The surface this nanobody covers is built mostly from loops, with contributions from helices and a strand, and it mixes aromatic and aliphatic side chains with charged ones. It belongs to the probable ABC transporter ATP-binding protein HI_0664 from Bacillota, and the sequence may represent just one domain.

Target: MLDILDETPAVEEVDGKPEIAFTGAEAEHVTFAYGSENILSDVSVQIPQNSVVGIVGRSGSGKSTLLKLLMRFWDVQQGNVKISDTPINQINTANLREMESFVTQETHLFHDSIKNNLRIAKLNAFDEEIEAACKKASVHDFIMTLPQGYDTPVGELGDTLSGGERQRLGLARAFLHEAPFLLLDEPTSNLDSLNEAVILKSLHEEREGKTVVLVSHRQSTMRIADTAYSVEHGRMS

Starting nanobody (VHH): QVQLQESGGGLVQPGGSLRLSCAASGSAFIVKLFGWYRQPPGKQREWVATIFENGRTGYADSVKGRFAISRDNAKNTVYLQMNDLKPEDTAVYYCNAYQFDLASWGQGTQVTVSS

Co-folded model of the target and the binder:
Amino acid sequence: MLDILDETPAVEEVDGKPEIAFTGAEAEHVTFAYGSENILSDVSVQIPQNSVVGIVGRSGSGKSTLLKLLMRFWDVQQGNVKISDTPINQINTANLREMESFVTQETHLFHDSIKNNLRIAKLNAFDEEIEAACKKASVHDFIMTLPQGYDTPVGELGDTLSGGERQRLGLARAFLHEAPFLLLDEPTSNLDSLNEAVILKSLHEEREGKTVVLVSHRQSTMRIADTAYSVEHGRMS
Amino acid sequence: QVQLQESGGGLVQPGGSLRLSCAASGSAFIVKLFGWYRQPPGKQREWVATIFENGRTGYADSVKGRFAISRDNAKNTVYLQMNDLKPEDTAVYYCNAYQFDLASWGQGTQVTVSS
Repeated sequence: MLDILDETPAVEEVDGKPEIAFTGAEAEHVTFAYGSENILSDVSVQIPQNSVVGIVGRSGSGKSTLLKLLMRFWDVQQGNVKISDTPINQINTANLREMESFVTQETHLFHDSIKNNLRIAKLNAFDEEIEAACKKASVHDFIMTLPQGYDTPVGELGDTLSGGERQRLGLARAFLHEAPFLLLDEPTSNLDSLNEAVILKSLHEEREGKTVVLVSHRQSTMRIADTAYSVEHGRMS
Repeated sequence: QVQLQESGGGLVQPGGSLRLSCAASGSAFIVKLFGWYRQPPGKQREWVATIFENGRTGYADSVKGRFAISRDNAKNTVYLQMNDLKPEDTAVYYCNAYQFDLASWGQGTQVTVSS
């Protein structure tokens, strides 16, 4: 069994740098592989502050990996990943964490109340902040139909909680976190067109002051994007 | 995203104790939430305990007062102290970690309580 402290591919915590504000993101000529086979080859993308950038491509094209690099799950050996014109490995880990919100294809709920499932995004959140985030995500009215409202245990919901409602809870987490940079990985791909429309409407209405990058295999999801890139076989166009 | 490795399982007599550990690797970021789940023979996986980054905990009724969950944030490791073990606690125990809206599961460790 490998000692966790001896794993060399893991990124190391950064501290001691001046704190920075988010002003945009980019990848410059990034080539990346988890092992021996390249997942991204010479990928460049610009994500200007206050814009919505879409990345469309088939499953396995590398689009989710690109988001994970922008969150510094791994460092790249070729090319550059930058946040606010700063190499991502030169930004304090805590500072980076506060600048970014991530929404995945399937929102994972843990065994606790709906309220505490939201508090994972902001542990000291007041109830009114939680409610405001849920209203922005169009899930507050649904929660208020439940027997215990926000105190309802997720386990009691059984099959009552639809995929759309799960995703709106995930979006509410992102709104509660209030990061200036929102990263969305296939946010609507498991949803029908009505639930997709609700999610995209929430993102559109709440875009003021935010920078958004979203990846999807669905062209319909790109309708909220100011700029869209295509990715095929790990290459961008 | 994080890789999880459980340890500490084994065979124990009723009334005995075990301490499970689960180390998270592959991330510099503190895990927001750890959980322990278990799967008894022939049954569905069930929740056991949860611990948040700030130390807040929750427990299933069947283990309250007997099990204690704790974490070491510097090591990104979660523990489950299991006391007064009963035959019905026999299961494969899985740790679970939540970070960046992603959930990860370990491979599981077997706990067997029999006389």

Every verdict on binding here comes from computation, as does every structure, and nothing has been measured. Residues are numbered sequentially along each chain, not by an antibody scheme. Mutations are always in the binder, and each variant is made from the best design so far, called the parent.

## Variant 1

Where does N54→V + D101→N stand relative to the parent in predicted binding?

Prediction: Behind it.

In CDR3, D101 forms a salt bridge with target R173 and hydrogen bonds with target T104, while N54 in CDR2 has no consistent partner. The variant cannot be placed reliably on the target. Losing the negative charge is a plausible cause, but neither mutation is tested alone.

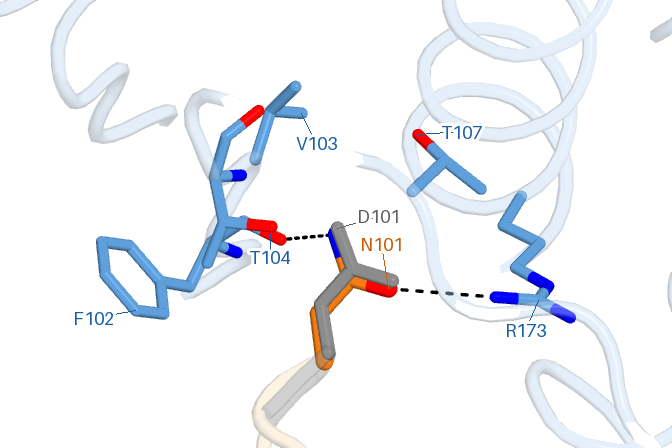
D101→N beside target T104 and R173, with the old side chain gray, the new one orange and target residues blue. In every panel, a dashed line is a polar contact in that particular model; a bond that most other predictions lack is treated as absent in the text.

## Variant 2

True or false: L102→R is expected to cost the nanobody some binding.

Prediction: True, a great deal is lost.

This CDR3 leucine rests against target F73, F102 and T104. With arginine, no dependable model of the complex emerges. A long, charged side chain probably suits this largely nonpolar patch poorly.

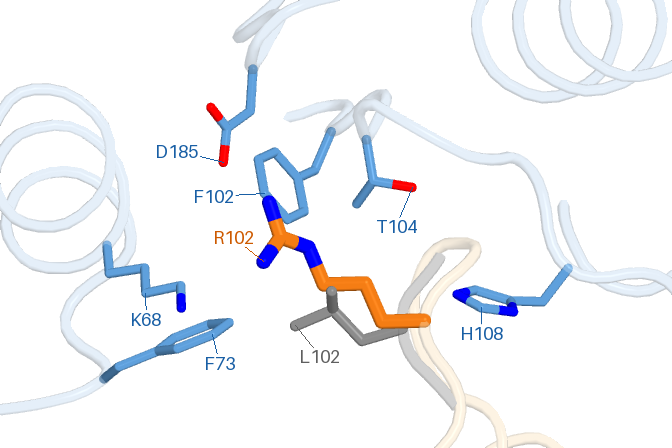
L102→R overlaid on the parent's pose, near target F73, F102 and T104.

## Variant 3

Would R56→K be expected to bind more weakly than the parent, or more strongly?

Prediction: Much more weakly, most likely.

R56 in CDR2 forms a salt bridge with target D112. Lysine keeps the charge, yet the variant's placement becomes uncertain. Arginine's reach and its flat, hydrogen-bonding guanidinium group may therefore matter beyond charge alone.

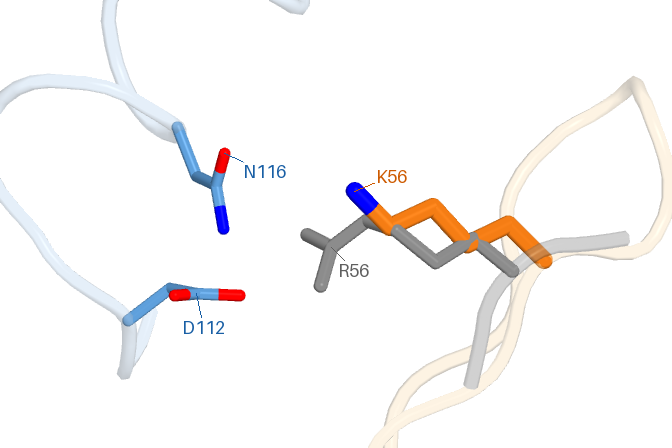
R56→K with target D112 and N116.

## Variant 4

Does Y98→E weaken predicted binding?

Prediction: Yes, severely.

Y98 in CDR3 lies against target H108 and I120 and hydrogen-bonds to target R173. Glutamate could in principle pair with that arginine, but the variant finds no convincing binding position. The likely lesson is that a charge cannot replace the ring's packing.

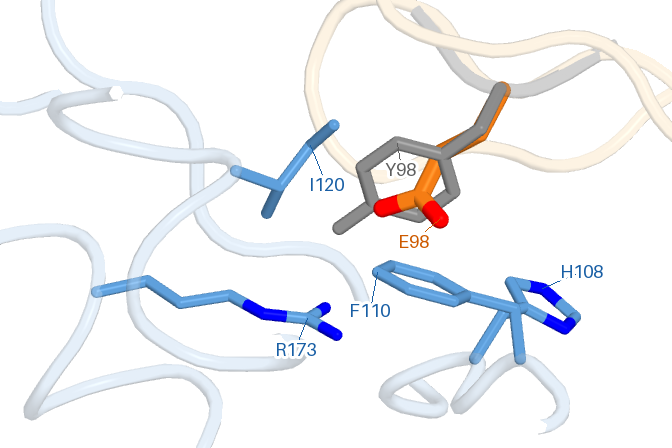
Y98→E overlaid on the parent's pose, among target H108, F110, I120 and R173.

## Variant 5

Is F52→L + R56→L predicted to be the better binder here?

Prediction: No, far worse.

The parent's CDR2 sets F52 against target F110 and I120 and pairs R56 with target D112. The leucines offer neither a ring nor a charge, and their contacts cannot be modelled with confidence. Either loss could contribute.

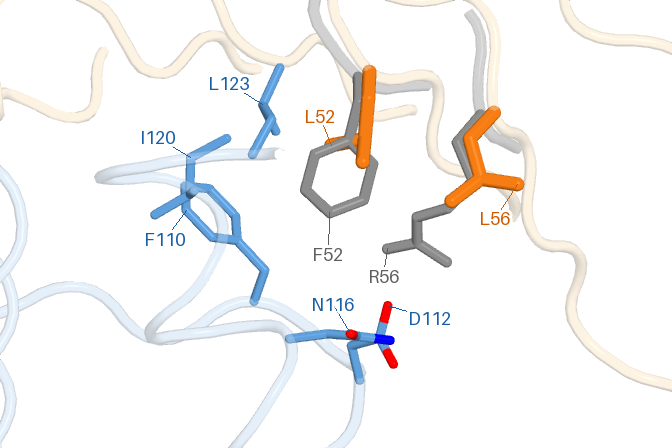
F52→L + R56→L with target F110, D112 and I120.

## Variant 6

How is modelled binding affected by E53→D + R56→G?

Prediction: Very negatively.

In CDR2, E53 only grazes target L123, whereas R56 holds the salt bridge to target D112. The variant has no trustworthy pose. Given the result for R56→K, removing the arginine is the likelier cause, though the shorter acid may play a part.

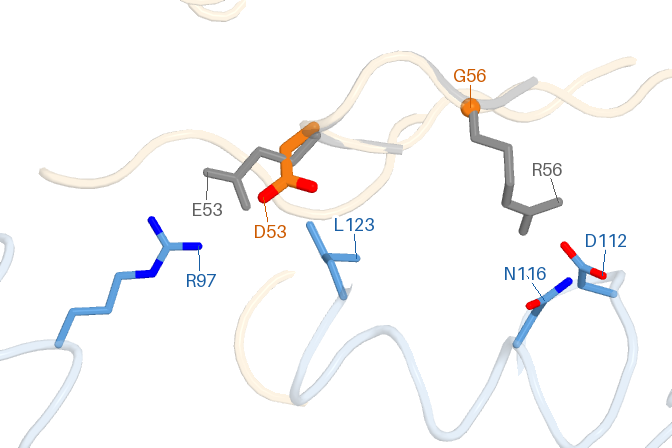
E53→D + R56→G overlaid on the parent's pose, near target D112, N116 and L123.

## Variant 7

Where does L102→G stand against the parent in predicted binding?

Prediction: Far behind.

Glycine removes the CDR3 side chain that meets target F73, F102 and T104, and the binder's position is left unresolved. Since arginine also fares badly here, leucine's nonpolar bulk appears to be what this patch rewards.

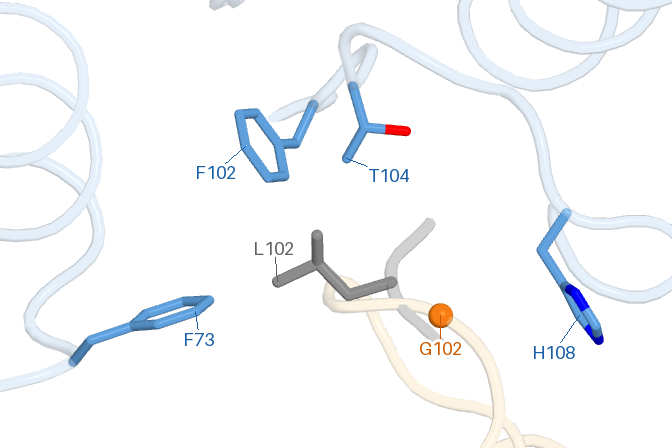
L102→G with target F73, F102 and T104.

## Variant 8

True or false: G58→N would cost some predicted binding.

Prediction: False; it gains binding.

G58 in CDR2 makes no lasting contact, while asparagine just reaches target H111 and D112. A small polar group plausibly suits this polar loop, although such light contact explains the gain only partly. This variant replaces the starting design as the parent.

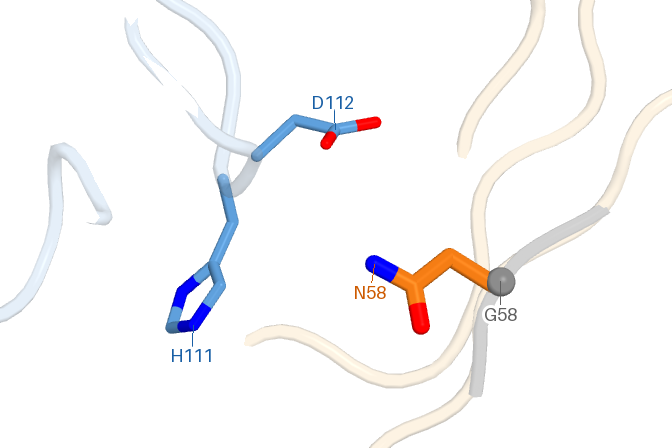
G58→N with target H111 and D112.

## Variant 9

Should we expect weaker or stronger binding from R56→M + D101→N?

Prediction: Weaker, most likely.

In this parent, R56 pairs with target D112 and leans on target N116, but methionine merely brushes N116. In CDR3, asparagine trades the salt bridge with target R173 for a hydrogen bond to the backbone of target F102. The lost charge pairs probably outweigh that bond, though their shares cannot be separated.

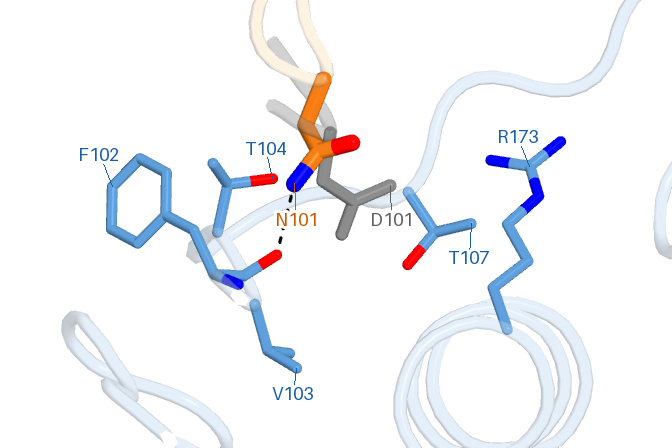
D101→N with target F102, T104 and R173.

## Variant 10

Does A28→K + Y98→G weaken computed binding?

Prediction: Yes, by a wide margin.

A28 in CDR1 sits against target E12 and E13, and Y98 in CDR3 touches target H108, F110 and I120 while bonding to R173. Lysine might seem suited to those glutamates, but no reliable complex results. Losing the tyrosine could be explanation enough, as Y98→E suggests.

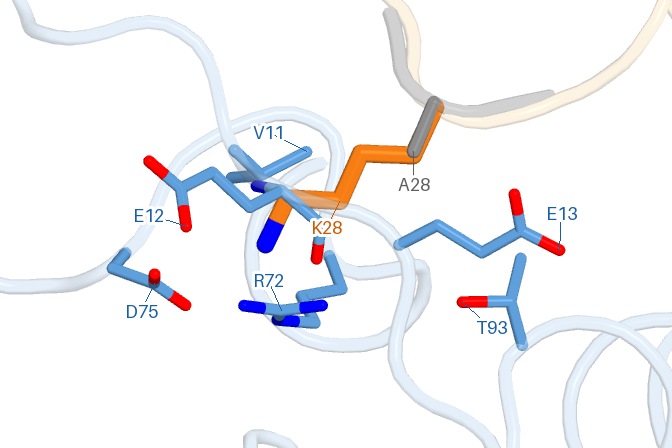
A28→K overlaid on the parent's pose, near target V11, E12 and E13.

## Variant 11

Is F29→Y + L33→A predicted to bind better than the parent?

Prediction: Yes, far better.

Both mutations lie in CDR1. Tyrosine keeps phenylalanine's contacts with target T93 and R97 and adds a hydrogen bond to the backbone of target M71. Alanine still touches target F110 but gives up leucine's contact with target I120. Elsewhere, binder Q1 gains a hydrogen bond to target K68.

The added hydroxyl may anchor the loop, and the smaller residue may let it settle, but the credit belongs to the pair. Both are carried forward.

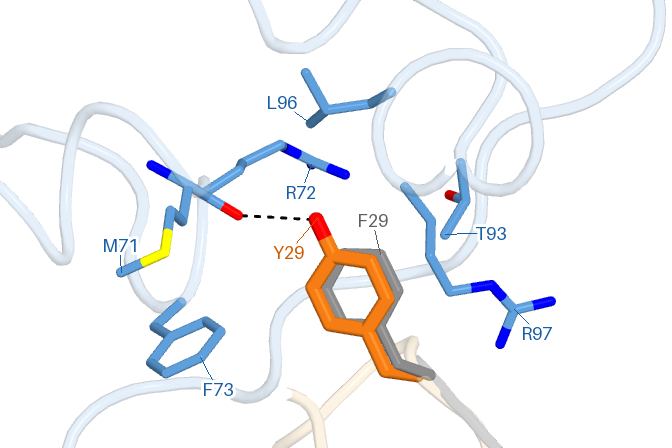
F29→Y with target M71, T93 and R97.

## Variant 12

How does K32→Y + A33→V affect predicted binding?

Prediction: Negatively, and sharply so.

K32 in CDR1 lies against target I120 and hydrogen-bonds to its backbone. Tyrosine instead touches and bonds to target R97. Valine retains alanine's contact with target F110, but binder F52 loses its own contact with that ring. Either the lost hold on target I120 or crowding near F110 could be responsible.

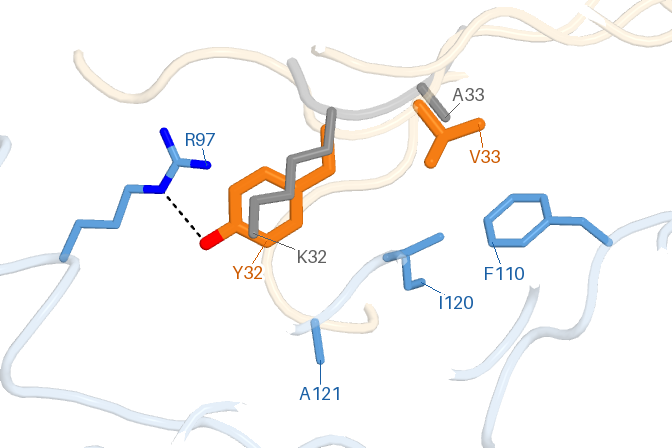
K32→Y + A33→V with target R97, F110 and I120.

## Variant 13

Where would you place V31→I + F52→L relative to the parent in modelled binding?

Prediction: Far behind it.

Position 31 in CDR1 has no regular target partner before or after. In CDR2, leucine keeps phenylalanine's contact with target F110 but loses I120. Binder T50 and E53 gain contacts, while Q1 loses its bond to target K68, A28 leaves target E12, and R56 loses its salt bridge to target D112. This suggests an unfavorable shift across the interface, which cannot be assigned to one mutation.

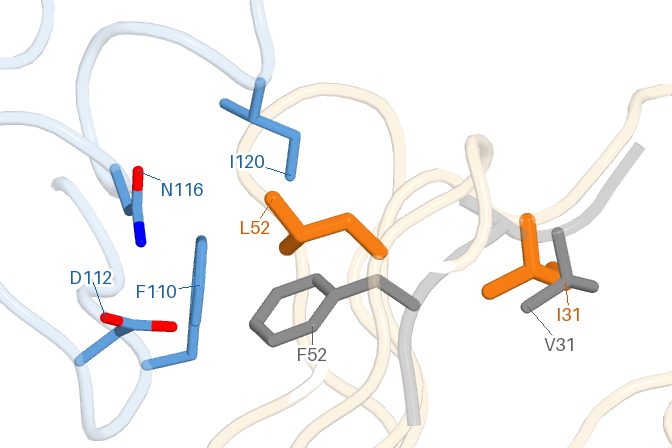
V31→I + F52→L with target F110, D112 and I120.

## Variant 14

True or false: F52→W is expected to give up some binding.

Prediction: True, binding is lost.

Tryptophan meets target F110 and I120, as phenylalanine does. Away from CDR2, binder D101 gains a hydrogen bond to the backbone of target F102, and binder Y29 loses its bond to target M71. The larger ring may nudge the nanobody into a poorer fit.

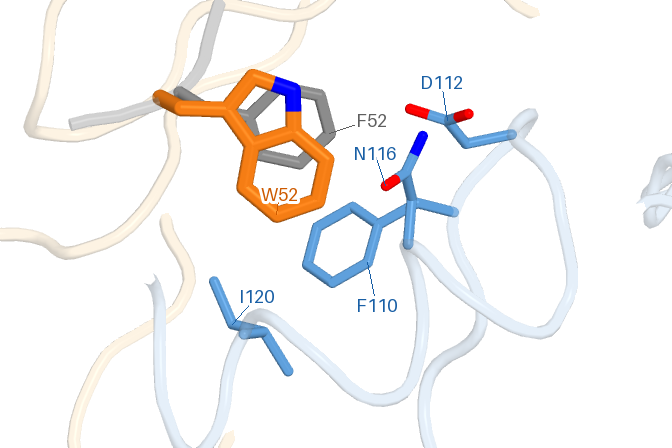
F52→W with target F110 and I120.

## Variant 15

Would predicted binding be weaker or stronger with F34→Y + F100→L?

Prediction: Stronger, most likely.

Neither residue at CDR1 position 34 steadily contacts the target. In CDR3, the parent's F100 touches target F73, whereas leucine reaches both F73 and R97. Binder Y29 switches its hydrogen bond from the backbone of target M71 to that of R72 and gains contact with target V11. Binder D101 bonds to the backbone of target F102, while binder N54 leaves target L123.

Leucine may fit this space more easily, though Y34 could act indirectly. Both mutations pass into the new parent.

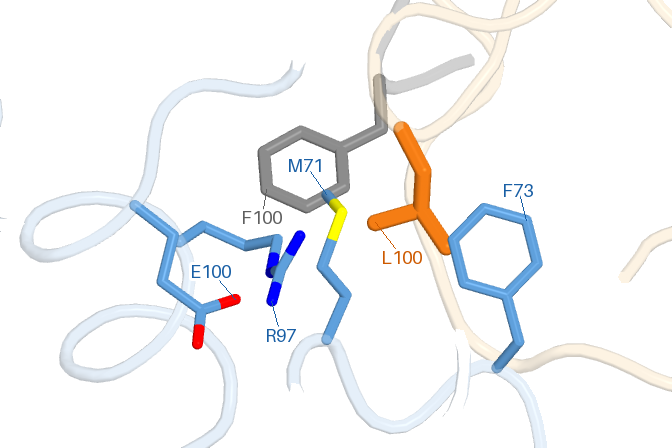
F100→L with target F73 and R97.

## Variant 16

Does K32→Y on its own weaken modelled binding?

Prediction: Yes, greatly.

Tyrosine still touches target I120 but lacks lysine's hydrogen bond to its backbone. CDR1 also rearranges: Y29 gains target M71 and F73, and I30 gains target R97, while G26 and Y29 lose target V11. Binder Q1 parts from target W74. Lysine's slender chain and terminal amine seem to provide a hold that the ring cannot.

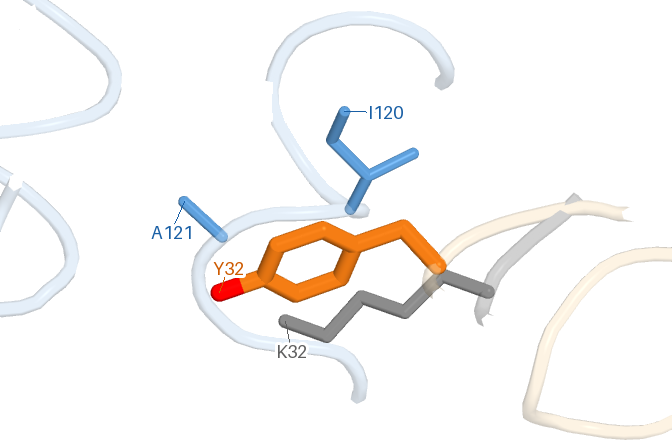
K32→Y with target I120 and A121.

## Variant 17

Is A28→V + K32→Y predicted to be the better binder?

Prediction: No, much worse.

A28 contacts target E12 and E13 and shares a backbone hydrogen bond with target V11, and valine keeps none of this. Tyrosine touches target F110 and I120, again without lysine's bond. Binder I30 gains target R97, but G26 and D101 lose bonds to the target backbone, and A103 leaves target H108. Because K32→Y is so costly alone, valine's share is unclear.

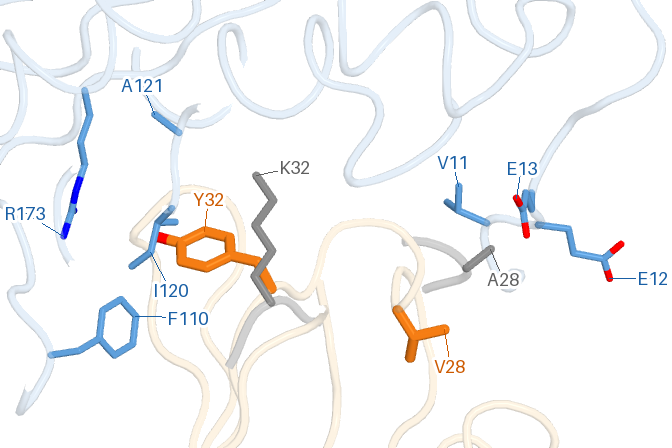
A28→V + K32→Y with target V11, E12, E13, F110 and I120.

## What the target wants

The best design is variant 15, which carries F29→Y + L33→A + F34→Y + G58→N + F100→L. It is predicted to bind far better than the start, and its interface is modelled with confidence.

Final nanobody: QVQLQESGGGLVQPGGSLRLSCAASGSAYIVKAYGWYRQPPGKQREWVATIFENGRTNYADSVKGRFAISRDNAKNTVYLQMNDLKPEDTAVYYCNAYQLDLASWGQGTQVTVSS

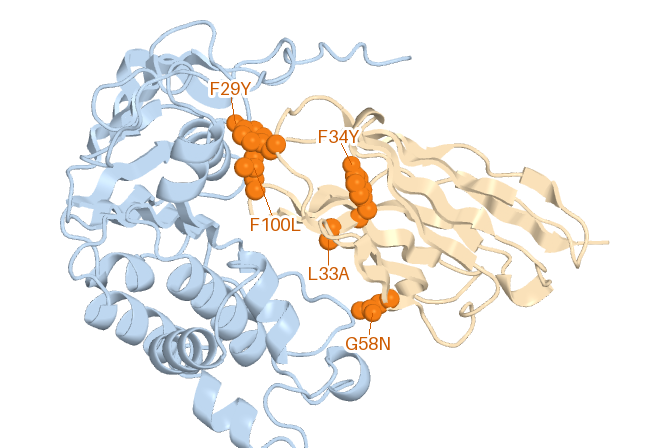
The whole final complex, with the target pale blue, the binder pale orange and side chains that differ from the start as orange spheres.

The predictions favor well-fitted cover for two largely nonpolar patches. Around target F110 and I120, that means binder F52 and Y98, with a small A33 alongside. Around target F73, it means leucines at binder positions 100 and 102.

They also favor particular polar partners: binder R56 paired with target D112, and binder Y29, K32 and N58 hydrogen-bonded to the target backbone at R72, I120 and H111 respectively. Support for Y29 with A33, and for Y34 with L100, comes only in pairs. Keeping D101 looks prudent, although it is never mutated alone and its salt bridge is absent from the final model.

The predictions argue against arginine or glycine at binder position 102, stripping the ring from 98, resizing the ring at 52, tyrosine at 32, and replacing R56, even with a lysine of the same charge.